The target is an OmpA family protein from Xanthomonadaceae, with this sequence: MQAGADSKATLYFEVGSAALPADFETALSGVYHRMQRDPALKARVSGFHDRSGDPAANAELAKQRASVVHDWLIAQGIAAERVSMDKPAETTGDGNANDARRVEVLVE

The starting design is a minibinder of 83 residues: SEALFESIRALFKRIIGLMGVDFSEKSAEAFVAALREKLEDEGKSPEEAIRELADEFGLNPPQRKLADRFRGSVEALIDWDNQ

The two are predicted to dock like this:
């Protein structure tokens, strides 16, 4: 397994939804396992949305997507101090709408 | 704000479900309402407010573990809003 594969996880969401996608445990397993093996590592959780629709509703959606992933990690036993919810520099993601509706978890 | 506490209510229910802790819906609603008073009316930090509520509600050890995770989630949500 490539070391970089355990450094970042990406979850993709349905239009207008912050519900954890069906494959979320598979998507998060590498990051979760790595954080459990090395207690010094921290995770940054960033939520994104596509550029369509109302900007305020989209920002709230990005927050809720990040929140649900953050809360899952906390509930599984990762100390809250190790997991942050960060606004990305670009809140919209890339130009592809399907790729924009995501949460990224970066382990560092 | 009203939107913040709607979010806090939703995340408390989420964490209760994720951790499988026995915490009635009525008690959870009362806990969040009391948290709002401590944060908004008394100006306490989430850490101080939730610590006091754990004692006031007589939380048992699993419920206190839940409350600590909830504290972390509340702090993260507030921190995100301040970015």
């Amino acid at each position: 397994m490539q070391a970089g594969a355990d450094s970042k996880a990406t979850l993709y969401f349905e239009v207008g939804s912050a519900a954890l996608p069906a494959d979320f445990e598979t998507a998060l397993s590498g990051v979760y396992h790595r954080m459990q093996r090395d207690p010094a590592l921290k995770a940054r959780v960033s939520g994104f949305h596509d550029r369509s629709g109302d900007p305020a509703a989209n920002a709230e959606l990005a927050k809720q997507r990040a929140s649900v992933v953050h809360d899952w990690l906390i509930a599984q036993g990762i100390a809250a101090e190790r997991v942050s919810m960060d606004k990305p520099a670009e809140t919209t993601g890339d130009g592809n709408a399907n790729d924009a509706r995501r949460v990224e978890v970066l382990v560092e | 704000s009203e939107a913040l506490f709607e979010s806090i209510r939703a995340l408390f229910k989420r964490i209760i479900g994720l951790m499988g802790v026995d915490f009635s819906e009525k008690s959870a609603e009362a806990f969040v309402a009391a948290l709002r008073e401590k944060l908004e009316d008394e100006g306490k930090s989430p850490e101080e407010a939730i610590r006091e509520l754990a004692d006031e509600f007589g939380l048992n050890p699993p419920q206190r573990k839940l409350a600590d995770r909830f504290r972390g989630s509340v702090e993260a949500l507030i921190d995100w809003d301040n970015q």

The site runs along a target helix, from Glu60 to Gln76, and on to a strand carrying Met85 and Asp86. It mixes charged side chains, such as Lys63 and Asp71, with nonpolar ones, such as Trp72, Ile74 and Ala75. The binder faces it with helices 1 and 4. Every verdict on binding here comes from a computed assessment of a modelled structure, and nothing is measured.

Trial 1 makes the change L18R in helix 1, where the binder's Leu18 rests against target Asp71, Trp72 and Ala75. What does an arginine do beside that aspartate?

Prediction: The variant ranks lower than the start. Arg18 finds no lasting partner, and the binder's Arg14, Ile15 and Met19 lose packing too, although new contacts appear elsewhere. The patch around target Trp72 and Ala75 probably suits an uncharged side chain.

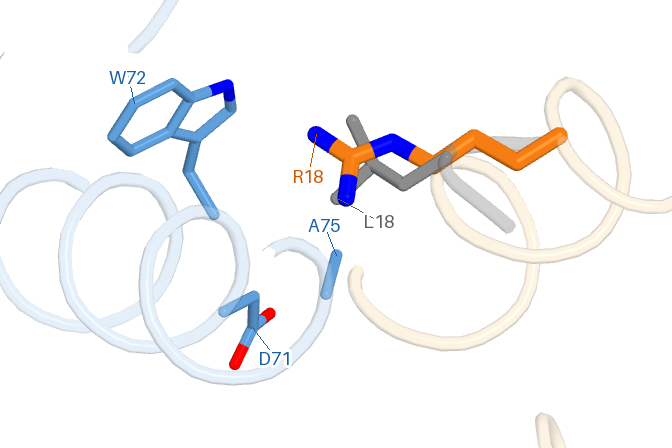
L18R is shown with the old side chain in gray, the new one in orange, and target Asp71, Trp72 and Ala75 in blue. Only one of the repeated predictions is pictured each time, with dashes for its possible hydrogen bonds; the description keeps to bonds found in a majority of the models.

Trial 2 is I15R, a turn earlier on the same helix. The binder's Ile15 lies against target Asp71, so how does a positive charge fare here?

Prediction: Predicted binding is weaker, and the start remains the best design so far. Arg15 does form a salt bridge with target Asp71, but the binder's Arg14 and Leu18 lose some of their packing. The new ion pair seems not to repay that disturbance.

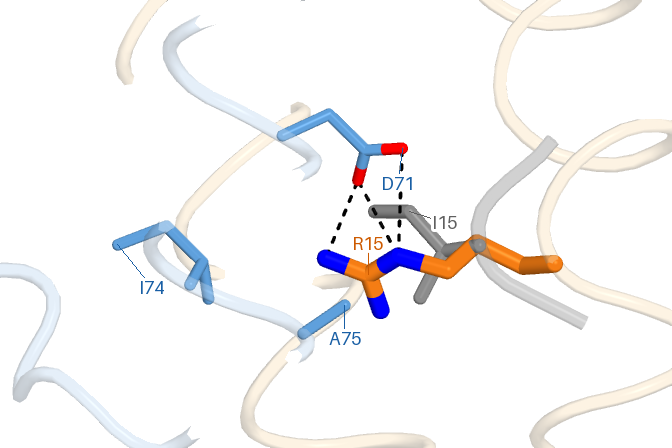
I15R is shown beside target Asp71, Ile74 and Ala75.

Trial 3 moves to helix 4 with W80E. The binder's Trp80 lies across target Lys63, Met85, Asp86 and Lys87. What happens with a glutamate near those lysines?

Prediction: This is a far poorer predicted binder, and it cannot be placed reliably on the target. Glutamate probably cannot replace the broad surface of an aromatic ring, and target Asp86 may repel it.

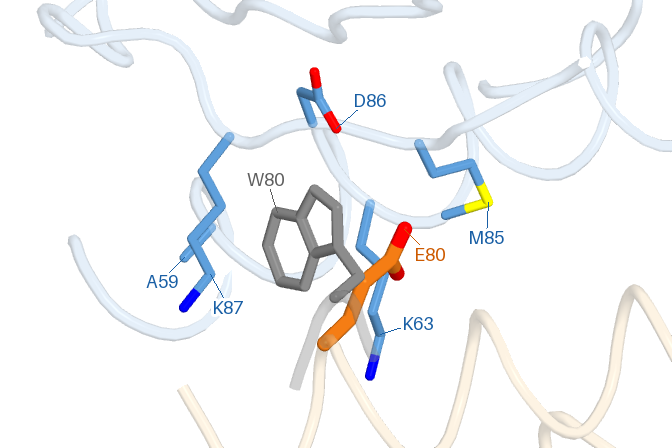
W80E is laid onto the earlier design's pose, near target Lys63, Met85, Asp86 and Lys87.

Trial 4, L18M, returns to the binder leucine that touches target Asp71, Trp72 and Ala75. How does methionine compare?

Prediction: The change is computed to be favorable and is carried forward. Met18 touches the same target residues, so the contacts alone do not explain the gain. Its flexible, unbranched chain may fit the surface more closely.

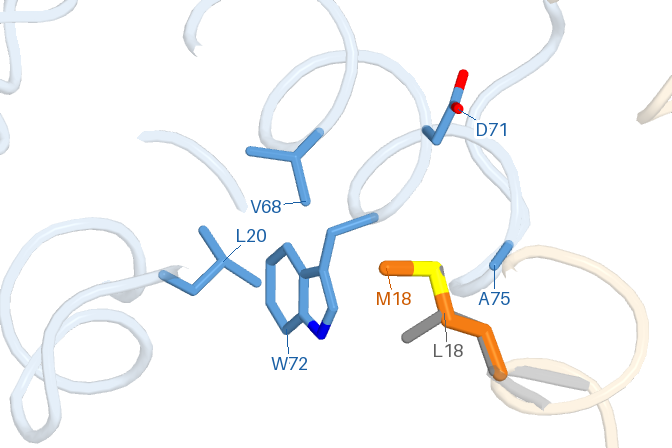
L18M is shown with target Leu20, Val68, Asp71, Trp72 and Ala75.

Trial 5 makes R14M in helix 1. The binder's Arg14 leans on target Val68 and Asp71 and forms a salt bridge with the latter. What follows when the side chain stays long but loses its charge?

Prediction: Predicted binding is much weaker, with no dependable bound arrangement. Methionine could supply some of the packing, so the likely loss is arginine's charged, hydrogen-bonding tip.

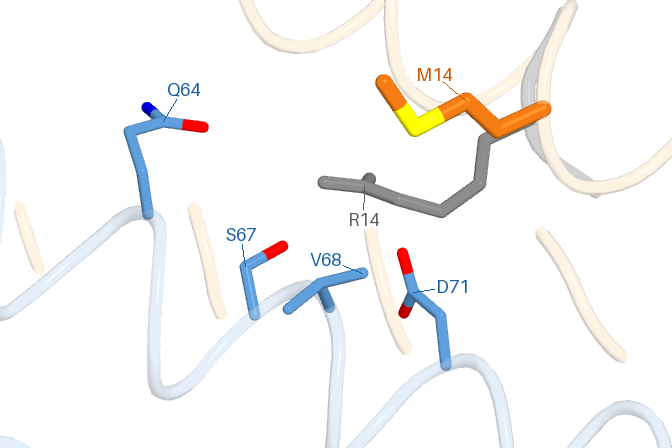
R14M is overlaid on the earlier design's pose, beside target Gln64, Ser67, Val68 and Asp71.

Trial 6 is L77D, in helix 4, where the binder's Leu77 touches target Lys63. What comes of offering that lysine an opposite charge?

Prediction: The variant ranks far below the best design so far, and its position on the target is uncertain. In this design, the cost of partly burying a carboxylate may outweigh any attraction to the lysine.

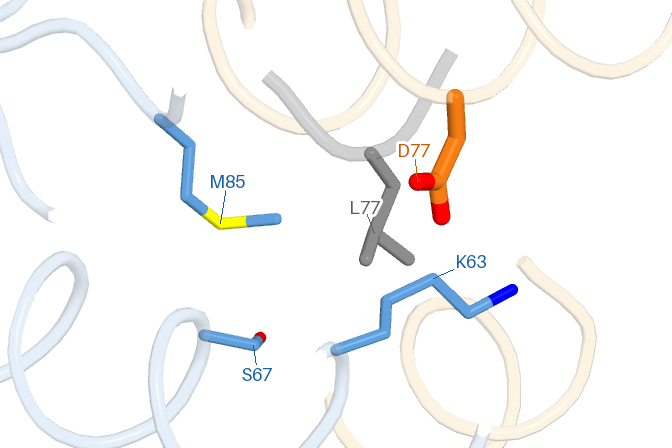
L77D is laid onto the earlier design's pose, with target Lys63, Ser67 and Met85.

Trial 7, I15L, swaps the binder isoleucine resting on target Asp71 for its isomer. Does the position of a branch matter?

Prediction: The variant ranks higher and becomes the best design so far, with Leu15 joining Met18. Leu15 still rests on target Asp71, and no new contact accounts for the result. Leucine's greater preference for helices may contribute in this setting.

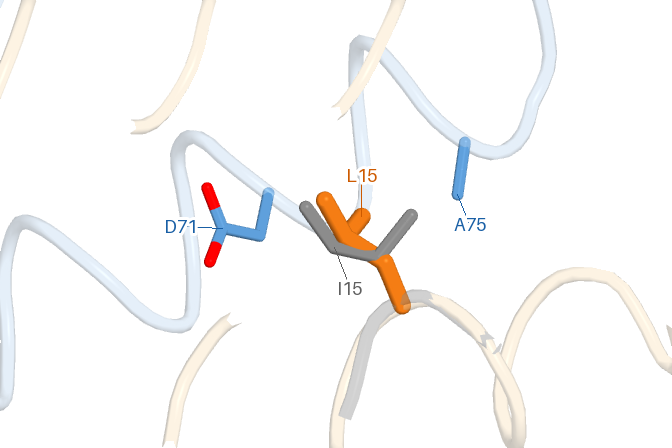
I15L is shown next to target Asp71 and Ala75.

Trial 8 combines R14V and R69W. The binder's Arg14 pairs with target Asp71, touches Val68 and hydrogen-bonds to Ser67. In helix 4, its Arg69 lies against target Ile74 and bonds to that residue's backbone. What do two hydrophobic replacements do?

Prediction: Together they are predicted to be very harmful, leaving no trustworthy model of the complex. Losing Arg14 could be enough, given trial 5, but the effect of Trp69 cannot be separated out.

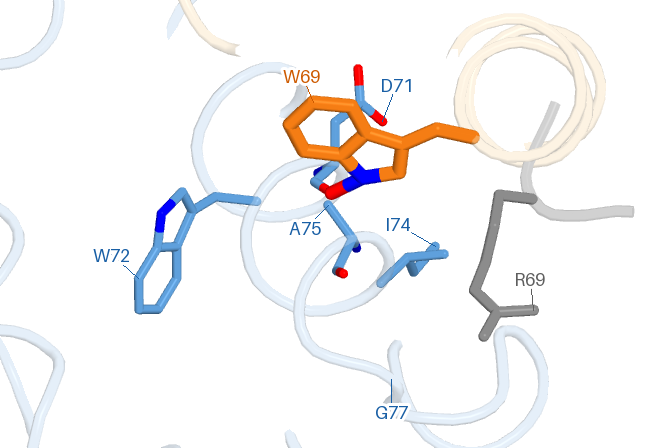
R69W is shown with target Asp71, Trp72, Ile74, Ala75 and Gly77.

Trial 9 introduces R71P in helix 4, where the binder's Arg71 forms a salt bridge with target Glu81. How does the design respond to proline?

Prediction: The change is computed to be strongly unfavorable. Pro71 has no stable contact with the target. The binder's Met18 and Met19 leave target Ala75, and its Arg69 loses the bond to target Ile74, while its Ser7 and Arg14 gain hydrogen bonds. Proline lacks a backbone amide hydrogen, so it may distort the helix and shift the whole interface.

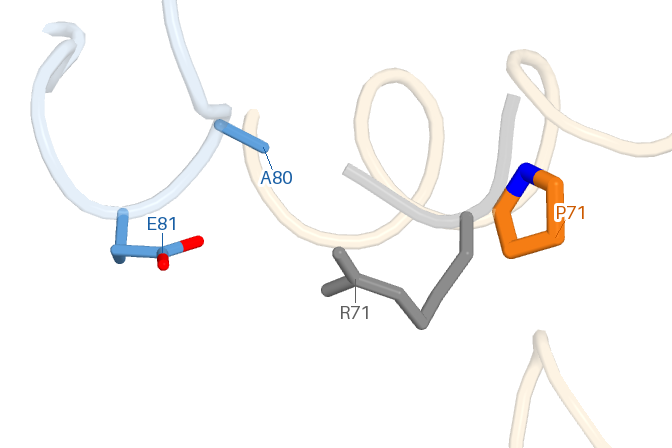
R71P is shown near target Ala80 and Glu81.

Trial 10 pairs L11S with W80Y. The binder's Leu11, in helix 1, only grazes target Asp71, while its Trp80 covers target Ala62, Lys63, Met85, Asp86 and Lys87. What is the effect of two smaller side chains bearing hydroxyls?

Prediction: Predicted binding is stronger, and both changes are kept. Ser11 hydrogen-bonds to target Asp71. Tyr80 retains the packing, except on target Ala62, and adds a backbone hydrogen bond with target Lys87. Elsewhere, binder Ser7 bonds to target Glu60, binder Arg69 bonds to the backbone of target Ala75, and binder Leu77 meets target Met85. Adding polar contacts while keeping a ring plausibly helps, but neither change can take the credit alone.

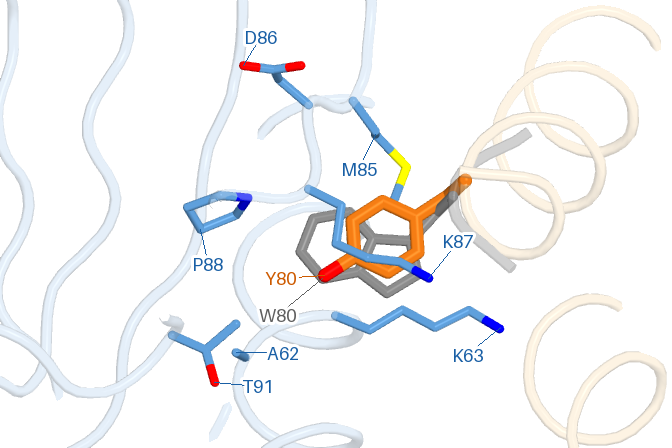
W80Y is shown among target Ala62, Lys63, Met85, Asp86 and Lys87.

Trial 11 is L15M. The binder's Leu15 now touches target Ile74 as well as Asp71. What does a longer, more flexible chain do?

Prediction: The ranking is about the same, so Leu15 stays. Met15 additionally reaches target Ala75, but the binder's Arg69 loses its hold on target Ile74. The gain and the loss may cancel.

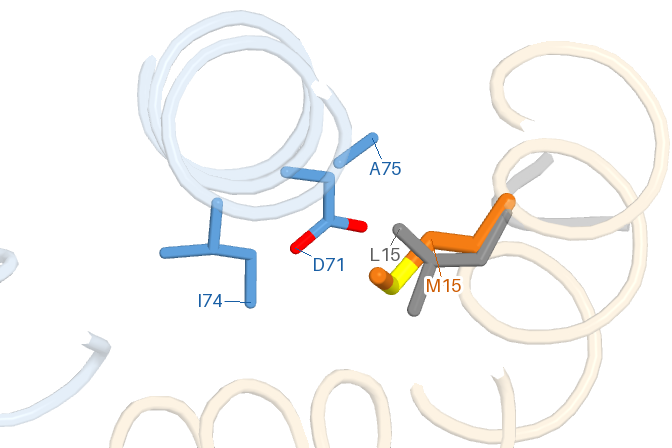
L15M is shown against target Asp71, Ile74 and Ala75.

Trial 12 makes Q83Y at the binder's C-terminus, where Gln83 hydrogen-bonds to the backbone of target Met85 and Lys87 and lies along Lys87. How does an aromatic ring serve here?

Prediction: The result is a poorer predicted binder. Tyr83 still touches target Lys87 and has a backbone hydrogen bond with it, but the bond to Met85 is gone. Glutamine's amide probably matches this exposed stretch of backbone better.

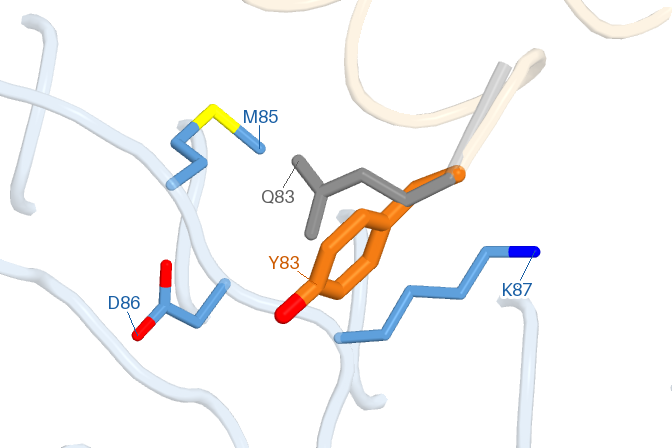
Q83Y is shown alongside target Met85, Asp86 and Lys87.

Trial 13, G72Q, alters a glycine in the binder's helix 4 that only brushes target His70 and Ala80. Does adding a side chain make a difference?

Prediction: Predicted binding is essentially unchanged, and the glycine is retained. Gln72 settles against target Ala80, while binder Arg69 loses its bond to target Ala75 and binder Ala76 parts from target Met85. Contact appears to be redistributed with no net benefit.

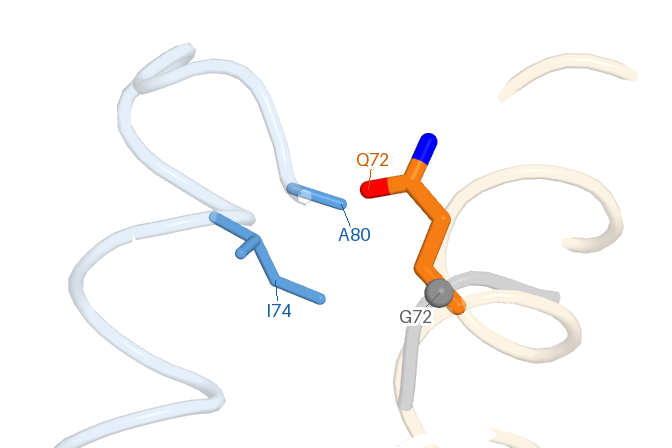
G72Q is shown with target Ile74 and Ala80.

Trial 14 applies L77D to the best design so far, in which the binder's Leu77 rests on target Met85. What does aspartate do in these surroundings?

Prediction: This time it is predicted to be harmless, though with no real gain, so Leu77 stays. Asp77 forms a salt bridge with target Lys63. Binder Ser11 gains a bond to target Ser67, and binder Ser7 loses its bond to target Glu60. Since trial 6 the design has acquired I15L, L11S and W80Y, which may give the carboxylate more room or make the interface more tolerant.

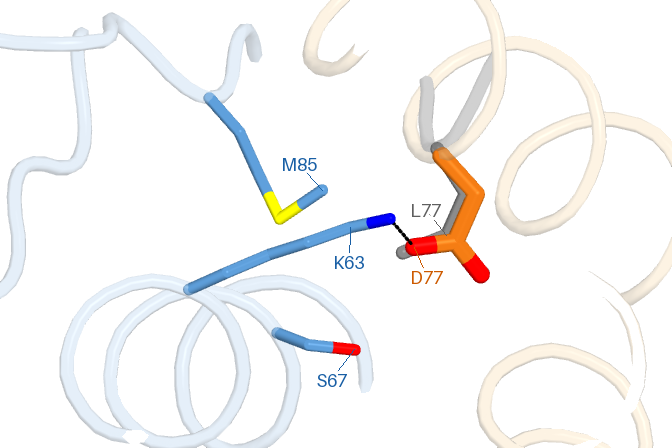
L77D is shown beside target Lys63, Ser67 and Met85.

Trial 15 is M18Y, at the binder methionine lying on target Asp71, Trp72 and Ala75. How does this patch take a bulky ring?

Prediction: The variant ranks about level, and Met18 remains. Tyr18 keeps those contacts, reaches target Leu20 and hydrogen-bonds to the backbone of target Val68. The patch seems to have room for a large uncharged residue, but the contacts do not explain why the extra reach brings no gain.

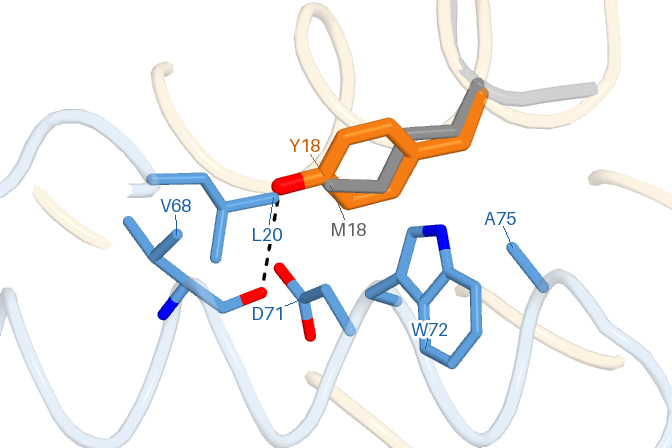
M18Y is shown among target Leu20, Val68, Asp71, Trp72 and Ala75.

Trial 16 joins L15F to R71K. The binder's Leu15 touches target Asp71 and Ile74, and its Arg71 pairs with target Glu81. What comes of a ring at one position and a different positive charge at the other?

Prediction: The pair is computed to be roughly neutral and is not adopted. Phe15 adds contact with target Ala75, Lys71 holds no steady partner, and binder Arg69 loses its bond to target Ile74. Unless the two changes offset each other, the salt bridge to target Glu81 is dispensable, which suggests that proline's harm in trial 9 comes mainly through the backbone.

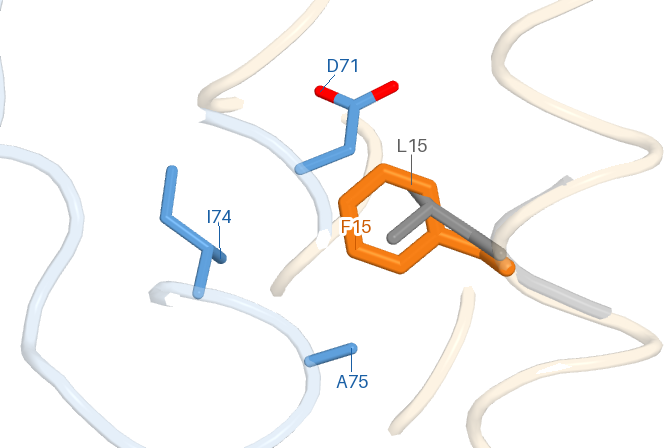
L15F is shown next to target Asp71, Ile74 and Ala75.

Trial 17, L15I, restores the starting residue where the binder's Leu15 meets target Asp71 and Ile74. How do the isomers compare now?

Prediction: They rank about equally, and Leu15 is kept. Ile15 touches target Asp71 but not Ile74. Leucine's advantage in trial 7 therefore seems to depend on the surrounding sequence.

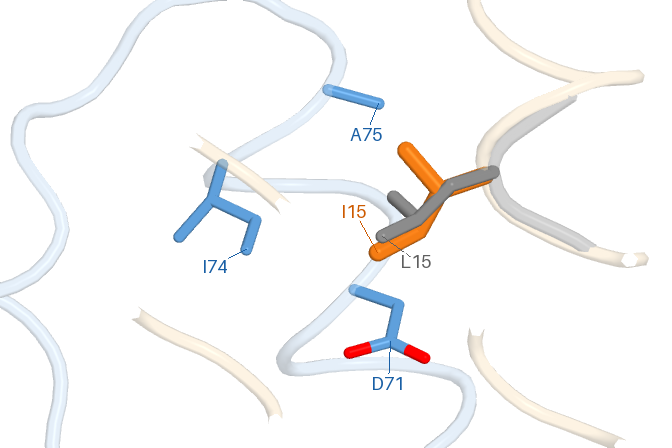
L15I is shown with target Asp71, Ile74 and Ala75.

The best design overall comes from trial 10 and carries L11S, I15L, L18M and W80Y. It ranks far above the start, and its interface is modelled with confidence. Its sequence is: SEALFESIRASFKRLIGMMGVDFSEKSAEAFVAALREKLEDEGKSPEEAIRELADEFGLNPPQRKLADRFRGSVEALIDYDNQ

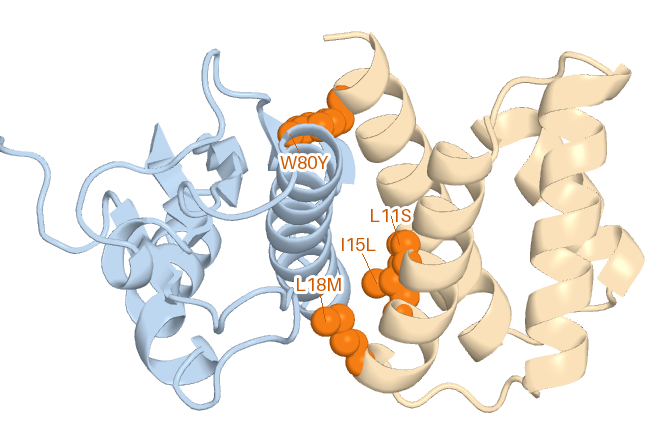
The whole final complex is shown with the target in pale blue, the binder in pale orange, and the side chains that differ from the start as orange spheres.

What, then, does this target want from a binder? The predictions favor polar partners around target Asp71, supplied by the binder's Arg14, Ser11 and Ser73, with the clearest evidence for the arginine. Beside them, they favor uncharged packing against target Trp72, Ile74 and Ala75. Methionine or tyrosine serves at binder position 18, and leucine, isoleucine or methionine at position 15 of the final design.

Along helix 4 and the tail, the predictions favor an aromatic ring at binder position 80, over target Lys63 and Met85 to Lys87, and glutamine at position 83 to bond with the target's backbone. The best design also keeps Arg69 against the backbone of target Ile74 and Ala75, and Asp81 paired with target Lys63, though neither is tested alone.

The predictions argue against removing the binder's Arg14, and against arginine at its positions 15 or 18, glutamate at 80 and proline at 71. Leucine is the safer choice at binder position 77, where aspartate is tolerated in one design and very costly in another.